The target was a type II toxin-antitoxin system RelE/ParE family toxin from Oxalobacteraceae, or possibly one domain of it: MARQIIWSDSATEDIEAIADRIAQDSQSNASRVVKKILAVADDLDRFPHLGAVVPEANDANLRQRIVFHYRLIYRIELDTINILAVIHARRRLRNR

The starting binder was a nanobody: QVQLQESGGGLVQPGGSLRLSCAASGFALGLYDMSWVRQAPGEGREWVSGIKWDEDRTDYADSVKGRFTIARDNVKNTLYLLMDSLKSDDTAVYYCAKMHIVARYFSVENVSSWGQGTQVTVSS

Predicted complex (target, then binder):
């Protein structure tokens, strides 16, 4: 049985801010970026371990996927996958 | 800041038609799933119709299917609800609703921002 994908409030705010920022320059590019981030997130329930372990964390269940210039950071739980953050690839998780 | 402003409501006879508009500002309307939600006097909010941000897929509550059409114009940043064959049961305040960008389903609980609403009254 596939795990449920749950977006934290913080991760939801992250992707909306990214979308709105990009849309100031190009709505079509914002659409492309958001579509890809959401598609990668939707695929996590099928292949949760496809993402690399977050290098600054000592936790095998804290994973990331790189989508364009962003880190999609999630935690694998028993019944859920919790999407915790969407941050620029050059940012560290703790610097939030 | 996110703002949604509805217009186009009014008094109409049964069988009549109205077009509701929702002007959006502070965000690109085409990046979000959008909905119309209505609230009749003394009742809870009832989801009416939604439009998905990708491929413009639309969905409708059974009570309005075939009579209402949701549409949007991403250039004007405006959402529309075309209402035909109106009945007295359609009397309500109609709200424009921006859905959370991550919402998988249309529901009142997944609304991130609400408009002020516009009154539609269908009276015989």
């Amino acid at each position: 049985m596939a795990r449920q994908i749950i977006w934290s409030d913080s991760a939801t705010e992250d992707i909306e801010a990214i979308a709105d920022r990009i849309a100031q320059d190009s709505q079509s590019n914002a659409s492309r970026v958001v579509k890809k981030i959401l598609a990668v997130a939707d695929d996590l329930d099928r292949f949760p371990h496809l993402g690399a372990v977050v290098p600054e964390a000592n936790d095998a269940n804290l994973r990331q996927r790189i989508v364009f210039h962003y880190r999609l950071i999630y935690r694998i739980e028993l019944d859920t996958i919790n999407i915790l953050a969407v941050i620029h690839a050059r940012r560290r998780l703790r610097n939030r | 800041q996110v703002q949604l402003q509805e217009s186009g409501g009014g008094l109409v006879q049964p069988g009549g038609s109205l077009r509701l508009s929702c002007a959006a500002s502070g965000f690109a309307l085409g990046l979000y799933d959008m909905s119309w939600v209505r609230q009749a006097p003394g009742e809870g909010r009832e989801w009416v119709s939604g439009i998905k941000w990708d491929e413009d897929r639309t969905d409708y509550a059974d009570s309005v299917k075939g009579r209402f059409t949701i549409a949007r114009d991403n250039v004007k940043n405006t959402l529309y609800l075309l209402m035909d064959s109106l009945k007295s049961d359609d009397t309500a305040v109609y709200y424009c609703a921006k859905m959370h960008i991550v919402a998988r389903y249309f529901s009142v609980e997944n609304v991130s921002s609400w408009g002020q609403g516009t009154q539609v009254t269908v009276s015989s």

The site was mostly helical. From the binder's CDR1 loop, Ala28 met target Gln27, Leu31 lay against target Ala19, Ala30 and Ser31, and Tyr32 engaged target Glu16 and Asp20. In CDR2, Trp53 covered target Ser31, Val34 and Lys35. CDR3 placed Ile101 against target Glu16 and Val34 and Val102 against target Trp7 and Thr12, while its Lys98 and Arg104 formed salt bridges to target Glu16 and Asp42, respectively.

All structures and outcomes here came from computation rather than measurement. Numbering is sequential along each chain, not by an antibody scheme. Each variant was compared with the baseline, the best design up to that point.

## Variant 1

Changing isoleucine 101 to valine and arginine 104 to leucine was expected to give a much weaker binder. No reliable complex emerged. Leucine could not replace arginine's salt bridge to target Asp42, and valine offered less surface to target Glu16 and Val34, so either loss may have mattered.

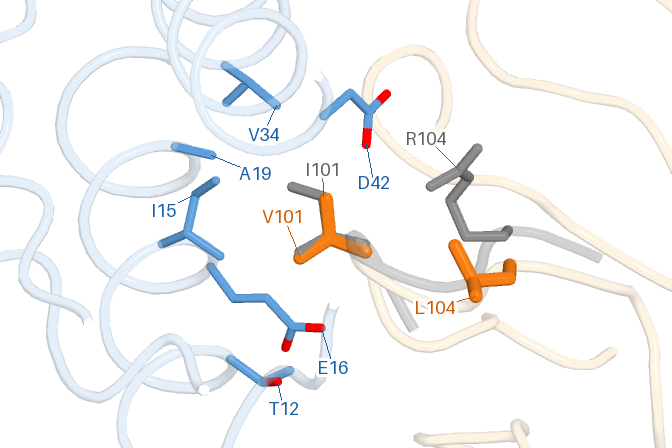
Isoleucine 101 to valine and arginine 104 to leucine, with old side chains gray, new ones orange and target residues, including Glu16, Val34 and Asp42, blue. Dashes in these pictures mark polar contacts in a single prediction; the discussion ignores those that don't recur across predictions.

## Variant 2

With alanine 28 changed to glutamate and arginine 104 to lysine, the design was expected to be a weaker binder. Lysine kept the salt bridge to target Asp42, whereas position 28 shifted from target Gln27 to Ala23. A carboxylate against a nonpolar residue may have been the poorer match.

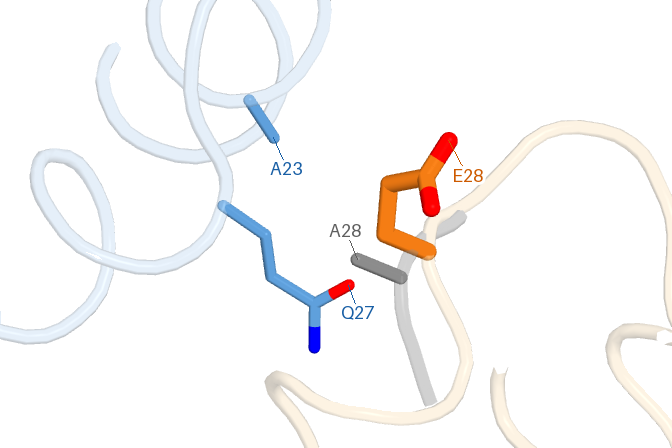
Alanine 28 to glutamate, beside target Ala23 and Gln27.

## Variant 3

Alanine 28 to leucine and tyrosine 32 to histidine together made for a much weaker predicted binder. Its position on the target was uncertain. Tyrosine had rested on target Glu16 and hydrogen-bonded to target Asp20, a reach histidine may have lacked, although added bulk at position 28 could also have contributed.

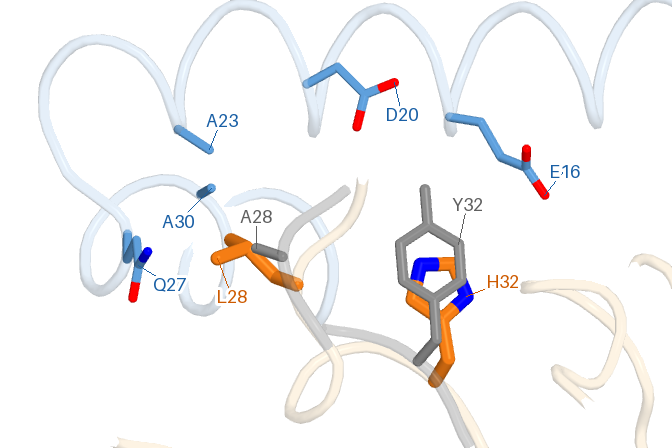
Alanine 28 to leucine and tyrosine 32 to histidine, near target Glu16, Asp20 and Gln27.

## Variant 4

Changing arginine 57 to lysine and valine 102 to threonine left predicted binding about the same. Neither residue at position 57 made a lasting target contact. Threonine, shaped much like valine, stayed against target Trp7 and Thr12 and added a hydrogen bond to the latter, without evident benefit.

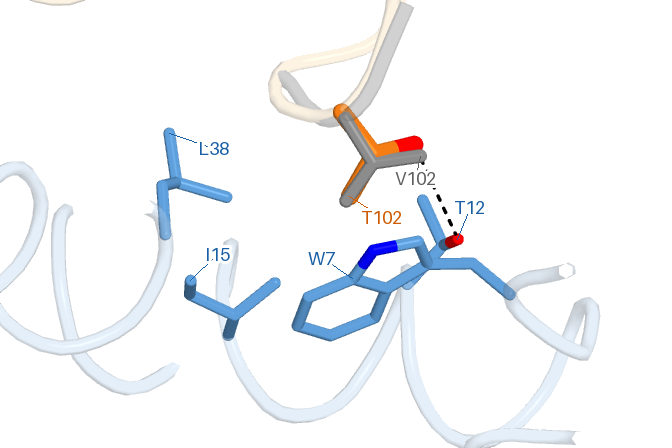
Valine 102 to threonine, with target Trp7, Thr12, Ile15 and Leu38.

## Variant 5

This variant changed leucine 31 to phenylalanine and lysine 98 to alanine, and was expected to be a far weaker binder. It could not be placed with confidence. Alanine removed the charge that had paired with target Glu16, and phenylalanine may have crowded target Ala19, Ala30 and Ser31; the effects could not be separated.

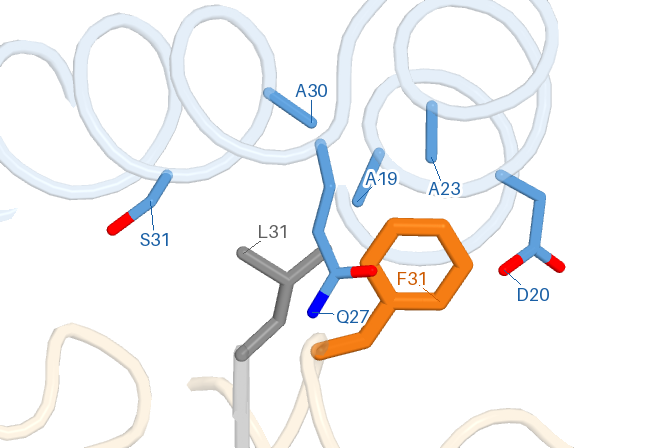
Leucine 31 to phenylalanine, near target Ala19, Ala30 and Ser31.

## Variant 6

When leucine 31 went to valine and isoleucine 101 to tyrosine, a weaker binder was expected. Valine touched target Gln27 in place of Ala19, Ala30 and Ser31. Tyrosine spread across target Ile15, Glu16, Ala19 and Val34 but lacked isoleucine's backbone hydrogen bond to Glu16. The ring may have touched more residues while fitting less comfortably.

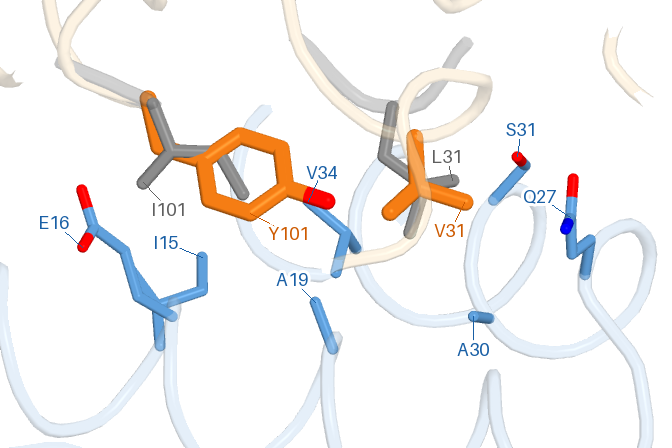
Isoleucine 101 to tyrosine and leucine 31 to valine, with target Ile15, Glu16, Ala19, Gln27 and Val34.

## Variant 7

Tyrosine 32 to isoleucine, paired with valine 102 to glutamate, was expected to yield a much weaker binder. No dependable arrangement was found. Isoleucine had no hydroxyl for target Asp20, and glutamate introduced a charge where valine had lain against target Trp7. Both were plausible costs.

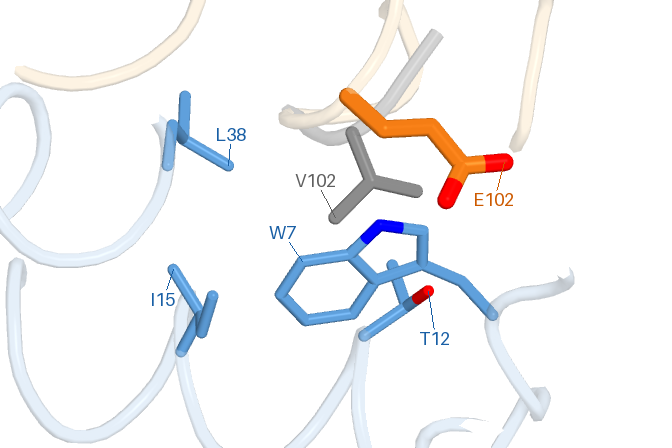
Valine 102 to glutamate, among target Trp7, Thr12, Ile15 and Leu38.

## Variant 8

The substitutions tyrosine 32 to lysine and valine 102 to methionine gave a far weaker predicted binder. The new contacts were unresolved. Lysine gave up the ring that had lain on target Glu16, while methionine may have been too long for the space beside target Trp7 and Thr12.

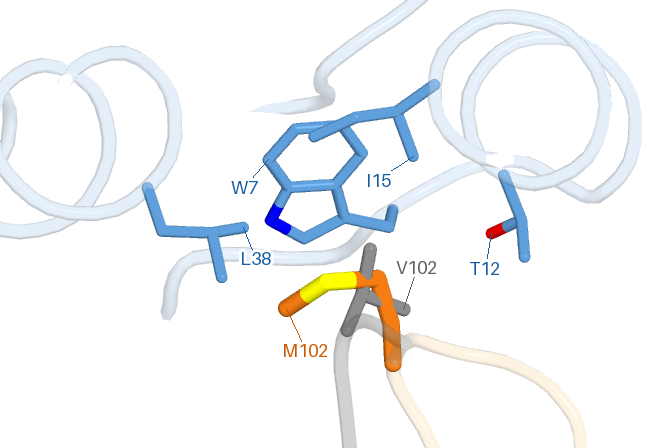
Valine 102 to methionine, with target Trp7, Thr12, Ile15 and Leu38.

## Variant 9

Combining valine 102 to threonine with arginine 104 to lysine was expected to give a binder of similar strength. Contacts with target Trp7 and Thr12 persisted, as did the salt bridge to target Asp42. Preserving shape at one position and charge at the other apparently sufficed, which pointed to binder Glu28 as the likelier liability in variant 2.

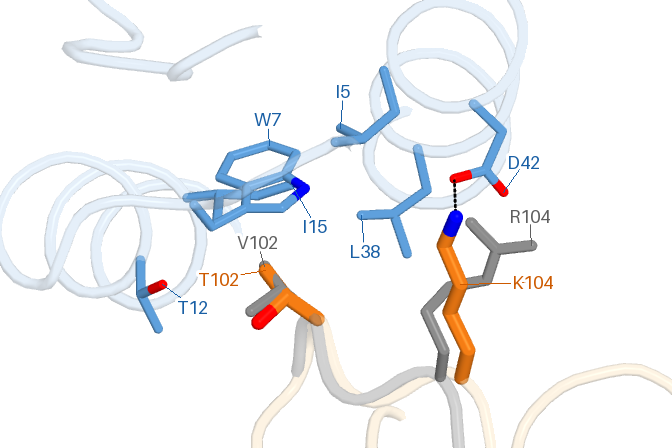
Valine 102 to threonine and arginine 104 to lysine, near target Trp7, Thr12 and Asp42.

## Variant 10

Alanine 28 to glycine and histidine 100 to alanine made little difference to expected binding. Glycine lost the contact with target Gln27 and only grazed target Asp20, while position 100 remained at the margin of target Glu16. Neither original side chain seemed essential. The starting design was still the baseline.

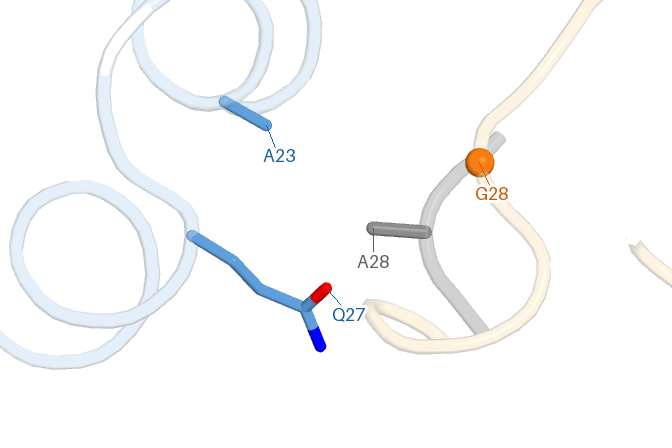
Alanine 28 to glycine, beside target Ala23 and Gln27.

## Variant 11

With tryptophan 53 changed to phenylalanine and histidine 100 to serine, the design was expected to be a stronger binder. The smaller ring retained target Val34 and Lys35 but left target Ser31; serine, like histidine, only brushed target Thr12 and Glu16. Binder Asp54 gained contact with target Lys35, while binder Ile101 lost its backbone hydrogen bond to target Glu16. Reduced bulk may have let the loops settle differently, though neither substitution could be credited alone. Both were carried into the new baseline.

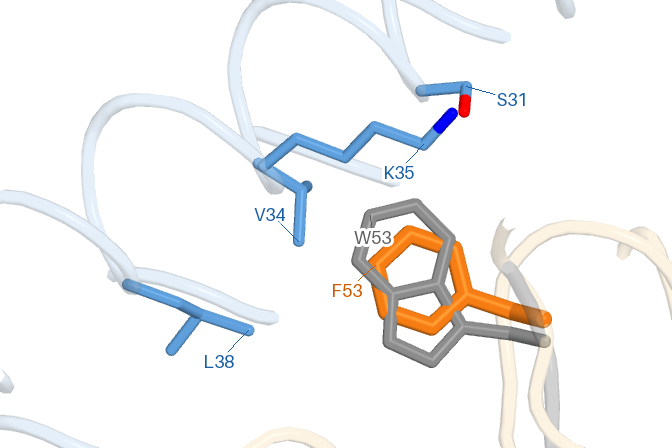
Tryptophan 53 to phenylalanine, with target Ser31, Val34, Lys35 and Leu38.

## Variant 12

Changing leucine 31 to glutamine and isoleucine 101 to tyrosine was expected to produce a much weaker binder. Glutamine traded leucine's contacts for target Ala23 and Gln27, hydrogen-bonding to the target backbone at Gln27 and Ser31. Tyrosine added target Ala19 to isoleucine's contacts. However, binder Arg104 lost its salt bridge to target Asp42, suggesting that accommodating the new residues disturbed CDR3.

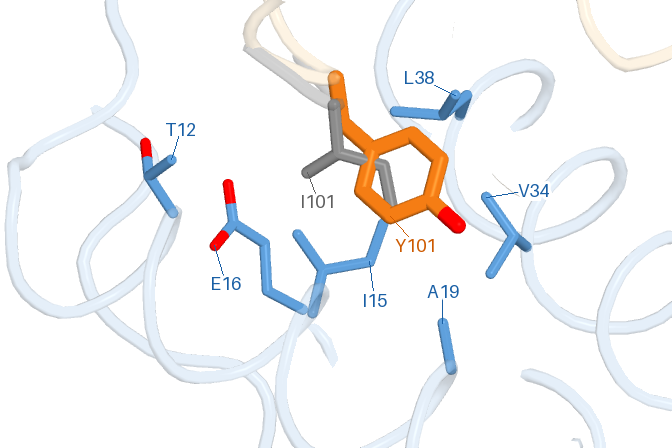
Isoleucine 101 to tyrosine, near target Ile15, Glu16, Ala19 and Val34.

## Variant 13

Valine 102 to methionine came with arginine 104 to tyrosine, and the expectation was a far weaker binder. No convincing complex formed in the model. Uncharged tyrosine could not sustain the salt bridge to target Asp42, and methionine may again have fitted poorly beside target Trp7 and Thr12.

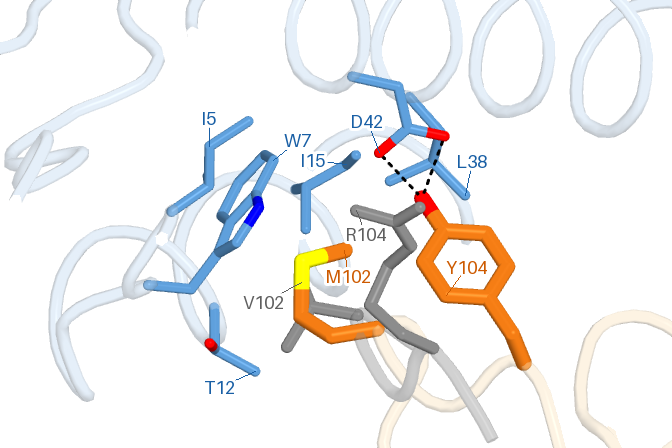
Valine 102 to methionine and arginine 104 to tyrosine, with target Trp7, Thr12 and Asp42.

## Variant 14

The pairing of isoleucine 101 to arginine and arginine 104 to histidine gave a much weaker predicted binder. Its placement was unreliable. Arginine put a long, charged side chain where isoleucine had met nonpolar target Ile15 and Val34. Histidine, shorter and mostly neutral, was probably a poor partner for target Asp42.

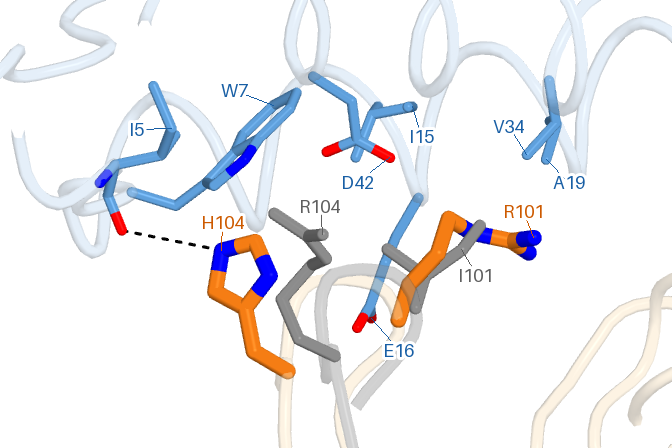
Isoleucine 101 to arginine and arginine 104 to histidine, near target Ile15, Glu16, Val34 and Asp42.

## Variant 15

After alanine 28 was changed to glutamate and tyrosine 32 to lysine, a weaker binder was expected. Lysine replaced tyrosine's contacts with salt bridges to target Glu16 and Asp20, but glutamate left target Gln27 and found no consistent partner. Binder Leu31 also lost target Ala19, and binder Phe53 lost target Lys35. The new charge pairs apparently did not repay the lost packing.

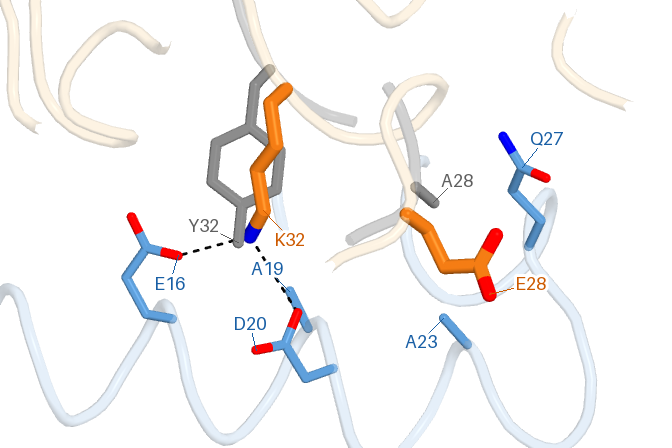
Tyrosine 32 to lysine and alanine 28 to glutamate, with target Glu16, Asp20 and Gln27.

## Variant 16

Phenylalanine 53 to leucine and valine 102 to threonine left predicted strength essentially unchanged. Leucine kept contact with target Lys35 but not Val34. Threonine preserved valine's contacts and hydrogen-bonded to target Thr12. An aromatic ring at position 53 thus seemed dispensable in this pairing, and variant 11 remained the baseline.

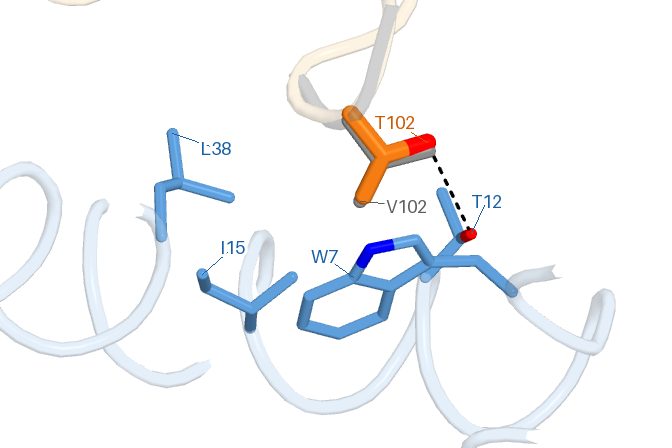
Valine 102 to threonine, among target Trp7, Thr12, Ile15 and Leu38.

## Variant 17

Returning phenylalanine 53 to tryptophan while changing valine 102 to glycine was expected to give a much weaker binder. The model offered no trustworthy contacts. Because the starting design had accommodated tryptophan, suspicion fell mainly on glycine, which had no side chain for target Trp7 and Thr12 and may have loosened the loop.

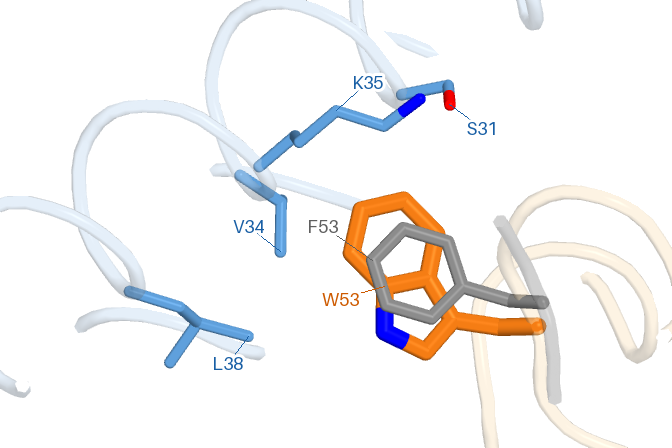
Phenylalanine 53 to tryptophan, beside target Ser31, Val34, Lys35 and Leu38.

## Variant 18

Changing leucine 31 to valine and tyrosine 105 to threonine was expected to give a stronger binder. Valine again exchanged target Ala19, Ala30 and Ser31 for Gln27, and position 105 had no persistent target contact before or after. Binder Glu55 gained a salt bridge to target Lys35, which may have helped, but the contacts did not reveal which substitution brought it about. Valine's acceptance here suggested that binder Tyr101 had been the burden in variant 6. Both substitutions were kept.

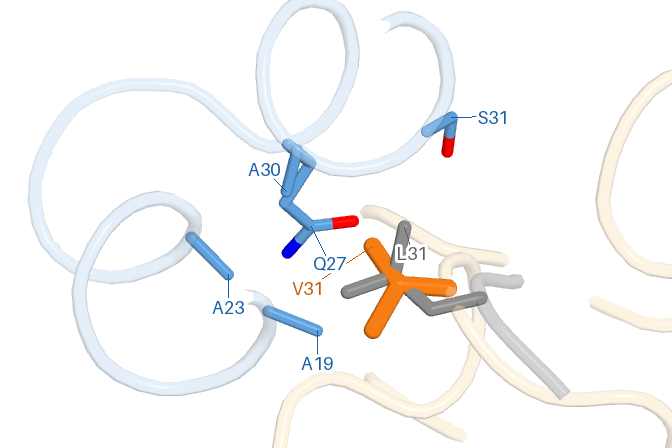
Leucine 31 to valine, near target Ala19, Gln27, Ala30 and Ser31.

## The resulting design

Variant 18 was the best overall: QVQLQESGGGLVQPGGSLRLSCAASGFALGVYDMSWVRQAPGEGREWVSGIKFDEDRTDYADSVKGRFTIARDNVKNTLYLLMDSLKSDDTAVYYCAKMSIVARTFSVENVSSWGQGTQVTVSS

It differed from the start by Val31, Phe53, Ser100 and Thr105. Its interface was modelled with confidence, and it was expected to be a much stronger binder than the starting nanobody.

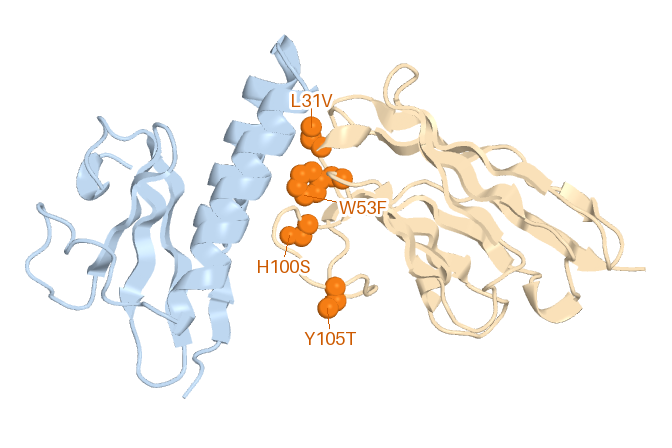
The whole final complex, with the target pale blue, the binder pale orange and side chains that differ from the start as orange spheres.

The predictions favored compact, branched side chains in CDR3. Binder Ile101 lay against target Ile15, Glu16 and Val34, and either valine or threonine at position 102 suited target Trp7 and Thr12. Elsewhere they favored phenylalanine or leucine at binder position 53, beside target Lys35, and small residues, binder Ala28 and Val31, at target Gln27.

Complementary polar groups surrounded this packing. Binder Tyr32 supplied a ring for target Glu16 and a hydrogen bond for target Asp20. Target Asp42 was best served by a positive charge at binder position 104, with lysine tolerated in place of arginine. Binder Asp54 and Glu55 both paired with target Lys35 in the final model, although neither was varied.

The predictions disfavored variants that removed the positive charge at binder position 104, replaced Tyr32 or Ile101, or put glycine, glutamate or methionine at 102. The same held for glutamate or leucine at 28, phenylalanine or glutamine at 31, and alanine at 98. Because substitutions came in pairs, each caution remained an inference. Overall, the predictions favored matching size and charge across the site over adding local contacts at the expense of existing ones.